The starting design was a 67-residue helical minibinder directed at the bacterial ribosomal silencing factor RsfS.

Target sequence: MKTIDKAKLCLRVVGERKAISPVLLEIGKLSSITDYFLVASGNSSRQVQAIVRHVSTQLKNNGFRLYGIEGEQEGHWVLMDYGDVVIHIFYQPFREFYDIEGLWVEAPRIHPAAPEETESEQ

Starting design: EEEEEEEERRLYVRAARRLIDLALAGADPATAAEAFLEFIEENRDKFSPRTRRVLTALFLRILDRLQ

The predicted pose of the binder on its target:
């Protein structure tokens, strides 16, 4: 319901497919484009496509509307428009080269929570 | 006057599509680059200065990689 909760869900969902270095950028503090960018990457075009498919399924199951998707066929740079959250999934070398995060250095970052270590402490 | 206008998000996504196409251009990056520049110019006043600066910087980085 709240945009921040939707954004954090997206962050968790990409992590479920071992996305590399997922991060939220709080774009809405700087621009009217959207409230959050989620940026993450995969080790291959196939992993990028798998992450994209998983995100699509999970967000649909949570009732979130996909307004548009670009670049999925190639799996090099995929944009998923969920309205107040815009998701960028890159094949890792493209992320490093284009450095979209560096164009938004002033946007506050939200990183995924550290893995929980208590589930098997006993 | 009409209050219905295209949201900056939709314009960003349409510009980004052209950048994604440019990044994948095989034999004809010049045509893809021209399509992006034309789209930016046609919509110049609908982008905030920051958004235009970001899209332009991405464009230049993509061109630099294609060399």
């Amino acid at each position: 319901m709240k945009t921040i909760d939707k954004a954090k869900l997206c962050l968790r969902v990409v992590g479920e497919r071992k996305a590399i270095s997922p991060v939220l950028l709080e774009i809405g503090k700087l621009s009217s484009i959207t409230d959050y960018f989620l940026v993450a990457s995969g080790n291959s075009s196939r992993q990028v496509q798998a992450i994209v498919r998983h995100v699509s399924t999970q967000l649909k199951n949570n009732g979130f509307r996909l307004y548009g998707i670009e670049g999925e066929q190639e799996g090099h740079w995929v944009l998923m428009d969920y309205g107040d959250v815009v998701i960028h999934i890159f094949y890792q070398p493209f992320r490093e080269f284009y450095d979209i995060e560096g164009l938004w250095v002033e946007a506050p970052r939200i990183h995924p929570a550290a893995p929980e270590e208590t589930e098997s402490e006993q | 006057e009409e209050e219905e206008e295209e949201e900056e998000r939709r314009l960003y996504v349409r510009a980004a599509r052209r950048l994604i196409d440019l990044a994948l251009a095989g034999a004809d990056p010049a045509t893809a680059a021209e399509a992006f520049l034309e789209f930016i110019e046609e919509n110049r006043d609908k982008f905030s200065p920051r958004t235009r600066r970001v899209l332009t910087a991405l464009f230049l980085r993509i061109l630099d990689r294609l060399q």

Its first helix lay across the target's strands, from Leu79 and Asp81 to Trp77, while its third met the target's helical residues Phe97, Tyr98 and Leu103. All structures and outcomes described here were computed, and none was measured in an assay.

## Candidate 1

Arg9 to Lys and Arg65 to Met greatly diminished predicted affinity relative to the starting design. Arg9 had formed a salt bridge with the target's Asp81, and Arg65 had rested against its Phe94, Phe97 and Tyr98. The variant could not be placed reliably, leaving the cause unresolved.

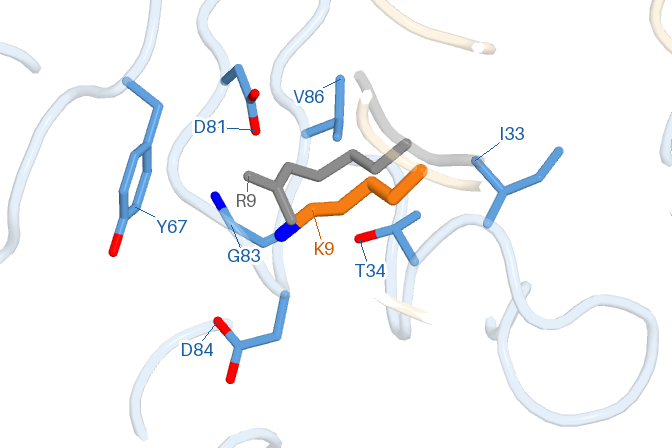
Arg9 to Lys (old side chain gray, new orange), with the target's Ile33, Asp81 and Val86 in blue. Here and below, any dashes link polar atoms that lie close in one sampled model; the text counts only contacts that most of the models share.

## Candidate 2

Ile20 to Met with Ser48 to Asp gave a likely better binder, which became the working design. Met20 kept the target's Glu70 and Trp77 and also reached Gly71. Where Ser48 had made no lasting contact, Asp48 hydrogen-bonded to the target's Ser31 and Ser32, whose hydroxyls suit a carboxylate. Either change could have been responsible.

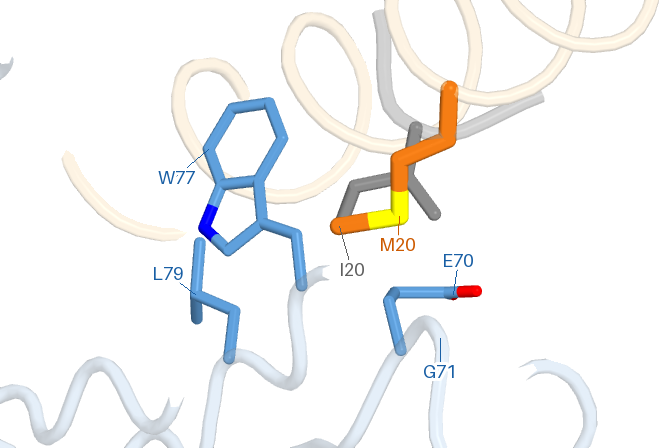
Ile20 to Met, with the target's Glu70, Gly71 and Trp77.

## Candidate 3

Tyr12 to Leu with Asp48 to Glu caused a large decrease in predicted binding. No dependable pose emerged. Tyr12 had covered the target's Ile33, Phe37, Leu79 and His88; leucine may have underfilled that patch, or the longer glutamate may have overshot the serines.

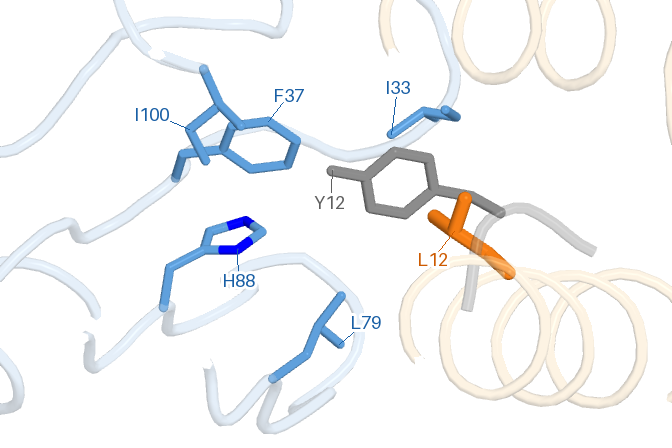
Tyr12 to Leu, with the target's Ile33, Phe37, Leu79 and His88.

## Candidate 4

Ala23 to Leu and Arg65 to Met made the modelled interaction neither stronger nor weaker, and were not kept. Leu23 reached the target's Phe94 and Phe97, whereas alanine had grazed Tyr98. Met65 still touched Phe97, and its tolerance here cast suspicion on Lys9 in candidate 1.

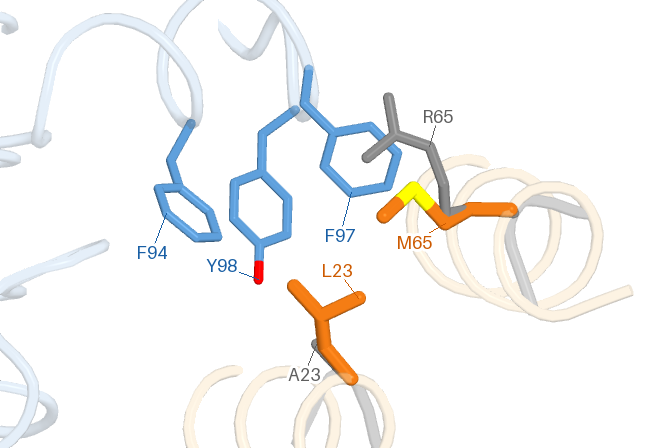
Ala23 to Leu and Arg65 to Met, with the target's Phe94, Phe97 and Tyr98.

## Candidate 5

Glu6 to Gln with Arg61 to Leu left the predicted hold on the target much looser. Neither residue at position 6 made steady contact. Arg61 had hydrogen-bonded to the backbone of the target's Tyr98 and Asp99, which leucine's side chain could not do; it merely leaned on Tyr98.

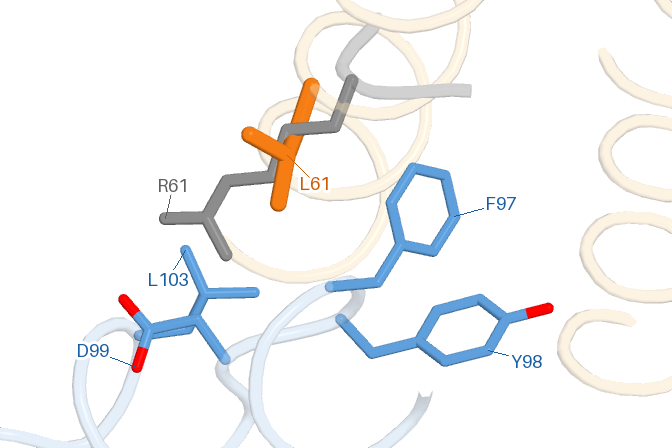
Arg61 to Leu, with the target's Tyr98, Asp99 and Leu103.

## Candidate 6

The variant carrying Glu6 to Ser and Arg61 to Trp was predicted to bind far more weakly. Position 6 stayed out of contact, and Trp61 only brushed the target's Phe97 and Tyr98. Bulk apparently could not replace arginine's hydrogen bonds.

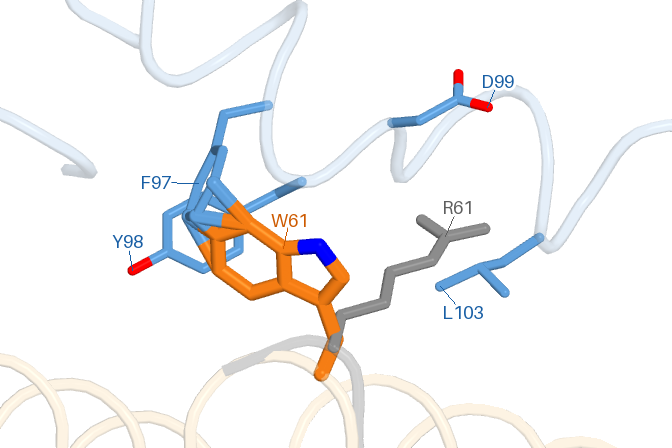
Arg61 to Trp, with the target's Phe97, Tyr98 and Asp99.

## Candidate 7

Predicted affinity fell steeply with Glu6 to Asn and Arg9 to Gln. Asn6 gained hydrogen bonds to the backbone of the target's Ser32 and Ile33, but Gln9 traded the Asp81 salt bridge for neutral hydrogen bonds. Given the doubt over lysine, this site perhaps needed arginine's guanidinium group specifically.

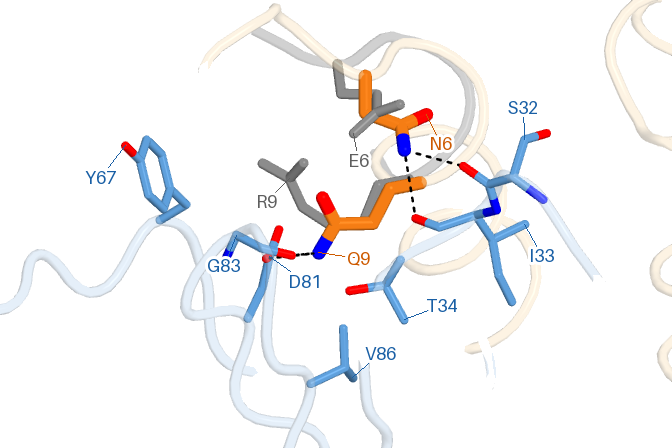
Arg9 to Gln and Glu6 to Asn, with the target's Ser32, Ile33 and Asp81.

## Candidate 8

Arg10 to Met with Ala23 to Lys was likely on par with the working design, and was set aside. Position 10 remained off the interface. Lys23 lay against the target's Phe94, Phe97 and Tyr98, but as with leucine, the extra contact brought no evident benefit.

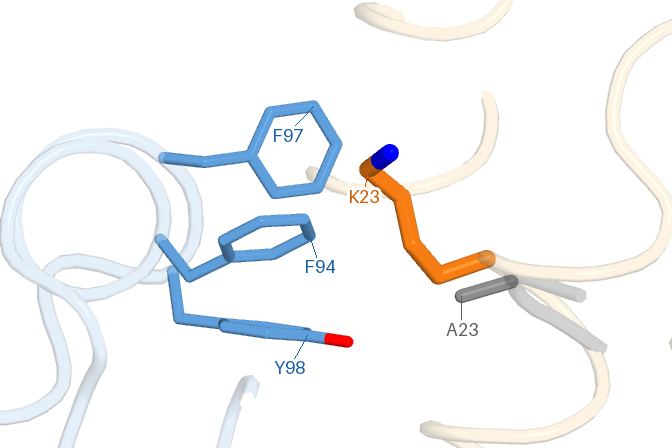
Ala23 to Lys, with the target's Phe94, Phe97 and Tyr98.

## Candidate 9

Glu8 to Asp and Arg17 to Lys produced no appreciable shift in predicted binding, and neither was retained. Asp8 preserved the hydrogen bond to the target's Ser32. Lys17 lost arginine's salt bridges with the target's Glu70 and Glu74, suggesting that these contributed little.

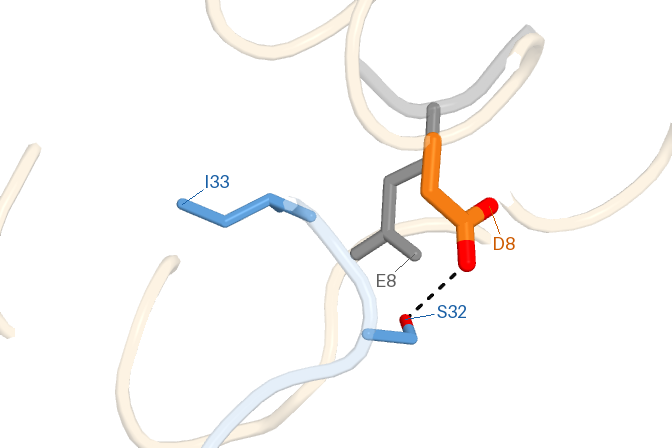
Glu8 to Asp, with the target's Ser32 and Ile33.

## Candidate 10

Thr51 to Arg and Leu58 to Tyr made the modelled interaction far weaker. Thr51 had hydrogen-bonded to the target's Ser31, and Leu58 had nestled among its Tyr98, Ile100 and Leu103. Either larger residue might have crowded the interface, although no trustworthy pose was available to show this.

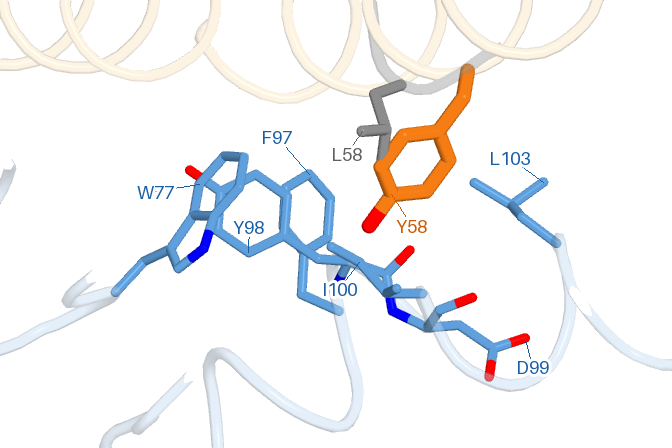
Leu58 to Tyr, laid onto the working design's pose, with the target's Tyr98, Ile100 and Leu103.

## Candidate 11

With Arg9 to Lys and Arg50 to Met, the expected hold loosened greatly. The binder's placement became uncertain. Methionine could not reproduce Arg50's salt bridge with the target's Glu106, but Lys9, opposite Asp81, was the change shared with candidate 1.

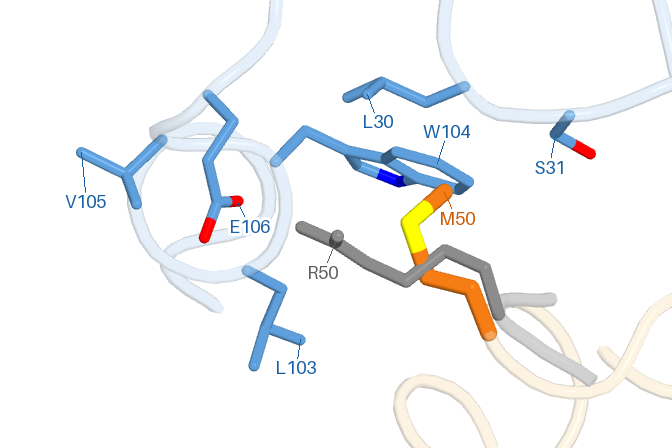
Arg50 to Met, laid onto the working design's pose, with the target's Leu103, Trp104 and Glu106.

## Candidate 12

The variant with Glu1 to Ser and Val13 to Arg was predicted to bind more tightly and became the working design. Position 1 made no steady contact. Arg13 kept valine's packing on the target's Leu79, adding a salt bridge with Asp81 and a hydrogen bond to the Tyr67 backbone, which plausibly helped. The binder's Glu6 also now paired with the target's Arg65.

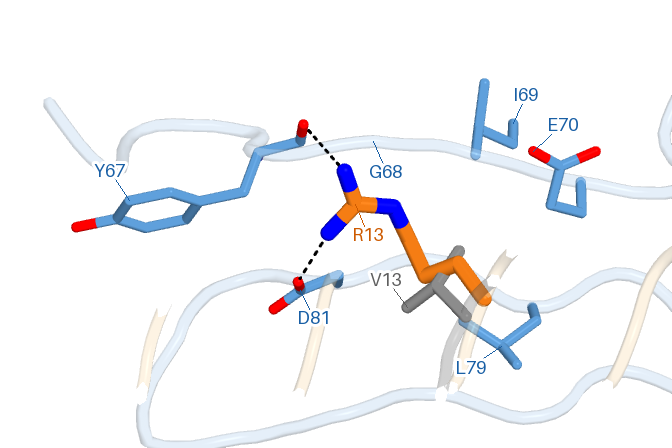
Val13 to Arg, with the target's Tyr67, Leu79 and Asp81.

## Candidate 13

Glu5 to Arg with Glu8 to Leu maintained predicted affinity and was not adopted. Arg5, replacing a marginal contact, bonded to the target's Asp35 and Ser32 backbone. Leu8 exchanged a hydrogen bond to Ser32 for packing on Ser32 and Ile33.

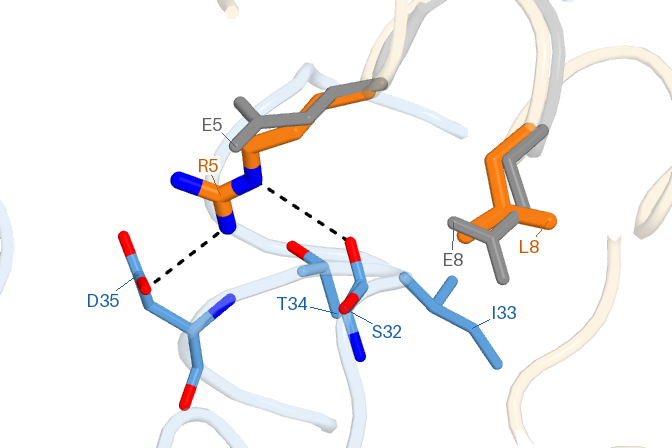
Glu5 to Arg and Glu8 to Leu, with the target's Ser32, Ile33 and Asp35.

## Candidate 14

Arg13 to Ala with Arg50 to Glu gave a probably equivalent binder, so the working design stood. Ala13 touched only the target's Leu79, and Glu50 kept Trp104 but lost the Glu106 salt bridge. The contacts did not explain this tolerance, which implied that neither arginine was essential and weakened the explanation for candidate 12.

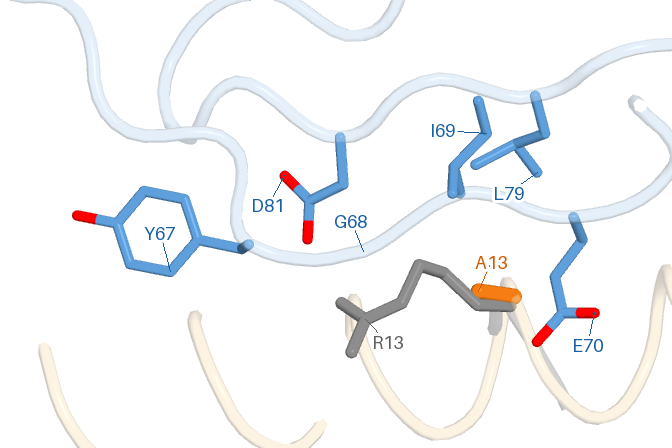
Arg13 to Ala, with the target's Tyr67, Leu79 and Asp81.

## Candidate 15

Glu6 to Arg and Leu24 to Glu increased predicted binding, and both entered the working design. Leu24 had touched the target's Glu74, whereas Glu24 hydrogen-bonded to His76 and met Phe94. This seemed the likelier source of the gain, since Arg6 replaced a salt bridge with a like charge beside the target's Arg65.

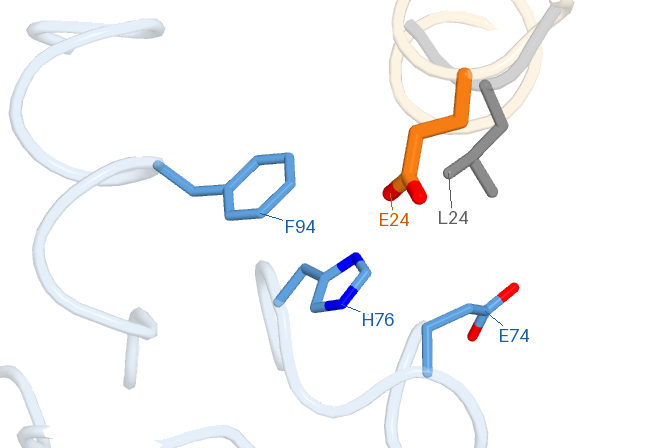
Leu24 to Glu, with the target's Glu74, His76 and Phe94.

## Candidate 16

Glu5 to Arg and the binder's Arg65 to Lys did little to the strength of the modelled interaction, and were dropped. Arg5 again reached the target's Asp35. Lys65 kept its contacts with the target's Phe97 but lost a hydrogen bond to the Glu96 backbone, apparently at little cost.

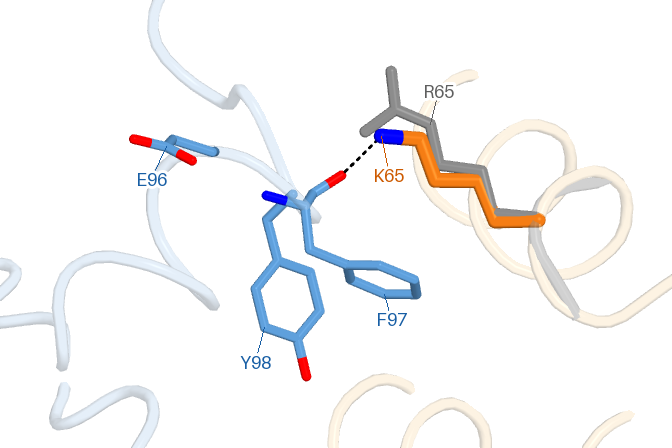
The binder's Arg65 to Lys, with the target's Glu96 and Phe97.

## Candidate 17

Glu5 to Arg with Ala57 to Arg left the predicted hold as it was, and was not carried forward. Arg57 packed against the target's Leu103, which alanine had scarcely reached. The Arg5 salt bridge to the target's Asp35 reappeared, once more without evident benefit.

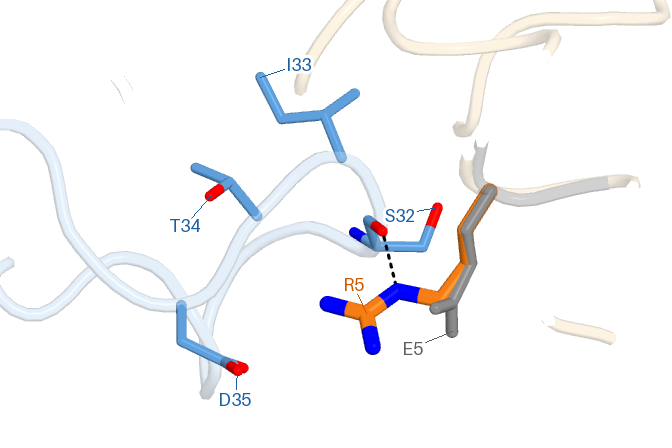
Glu5 to Arg, with the target's Ser32 and Asp35.

## Candidate 18

The variant bearing Arg13 to Lys and Glu24 to Trp was expected to bind much more weakly. Lys13 only skimmed the target's Tyr67, Gly68 and Asp81, while Trp24 packed on His76 and Trp77 without glutamate's hydrogen bond. Because alanine had been tolerated at position 13, the bulky tryptophan was the stronger suspect.

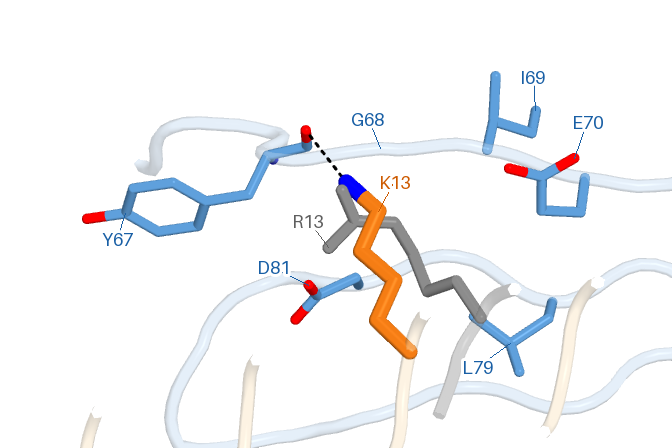
Arg13 to Lys, with the target's Tyr67, Gly68 and Asp81.

## Candidate 19

Glu8 to Phe with Leu58 to Ala sharply reduced predicted affinity. Phe8 lost the hydrogen bond to the target's Ser32, but so had the tolerated Leu8. More probably, Ala58 left a cavity, having given up leucine's contacts with the target's Trp77, Tyr98 and Ile100.

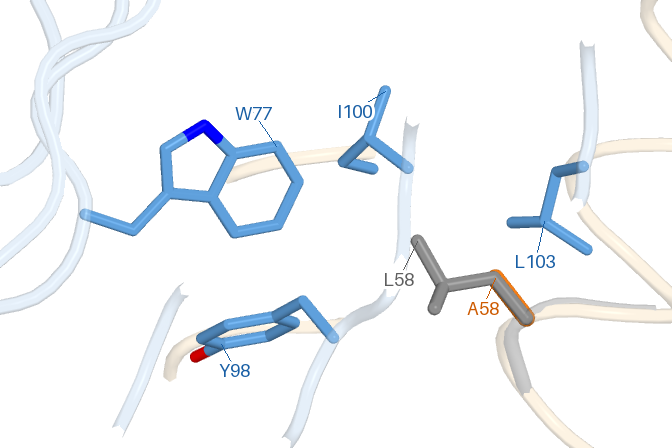
Leu58 to Ala, with the target's Trp77, Tyr98, Ile100 and Leu103.

## The resulting design

Candidate 15 was the best overall, with a confidently modelled interface and far better predicted binding than the starting design. It carried Glu1 to Ser, Glu6 to Arg, Val13 to Arg, Ile20 to Met, Leu24 to Glu and Ser48 to Asp.

Final design: SEEEEREERRLYRRAARRLMDLAEAGADPATAAEAFLEFIEENRDKFDPRTRRVLTALFLRILDRLQ

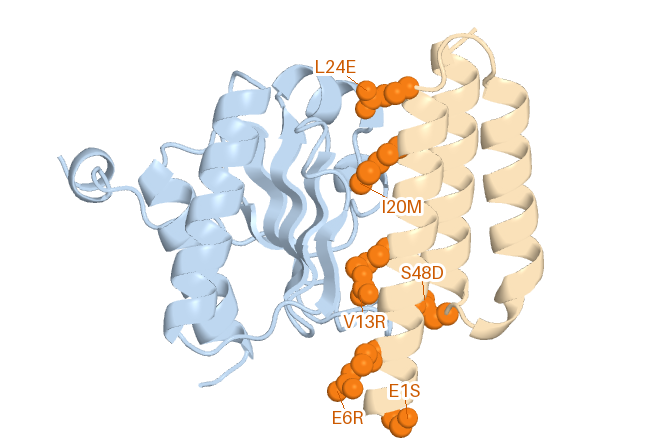
The final complex, with the target pale blue, the binder pale orange and side chains differing from the start as orange spheres.

## What the predictions favored

Because changes came in pairs, individual preferences remained inferences. The predictions favored two arginines most consistently: Arg9 against the target's Asp81, and Arg61 against the backbone of its Tyr98 and Asp99. They also favored aromatic Tyr12 over the target's Ile33 and Phe37, and medium-sized, hydrophobic Leu58 among its Trp77, Tyr98, Ile100 and Leu103. Predicted gains accompanied flexible Met20 on the target's Trp77, short, acidic Asp48 at its Ser31 and Ser32, Glu24 at its His76 and, less conclusively, Arg13 near its Asp81.

Binder positions 5, 8, 17, 23, 50, 57 and 65 tolerated substitution, but added contacts there brought no predicted gain. The changes to avoid were replacing Arg9, even with lysine, making position 61 hydrophobic, enlarging or shrinking Leu58 and, more tentatively, shrinking Tyr12, lengthening Asp48 or adding bulk at positions 24 and 51.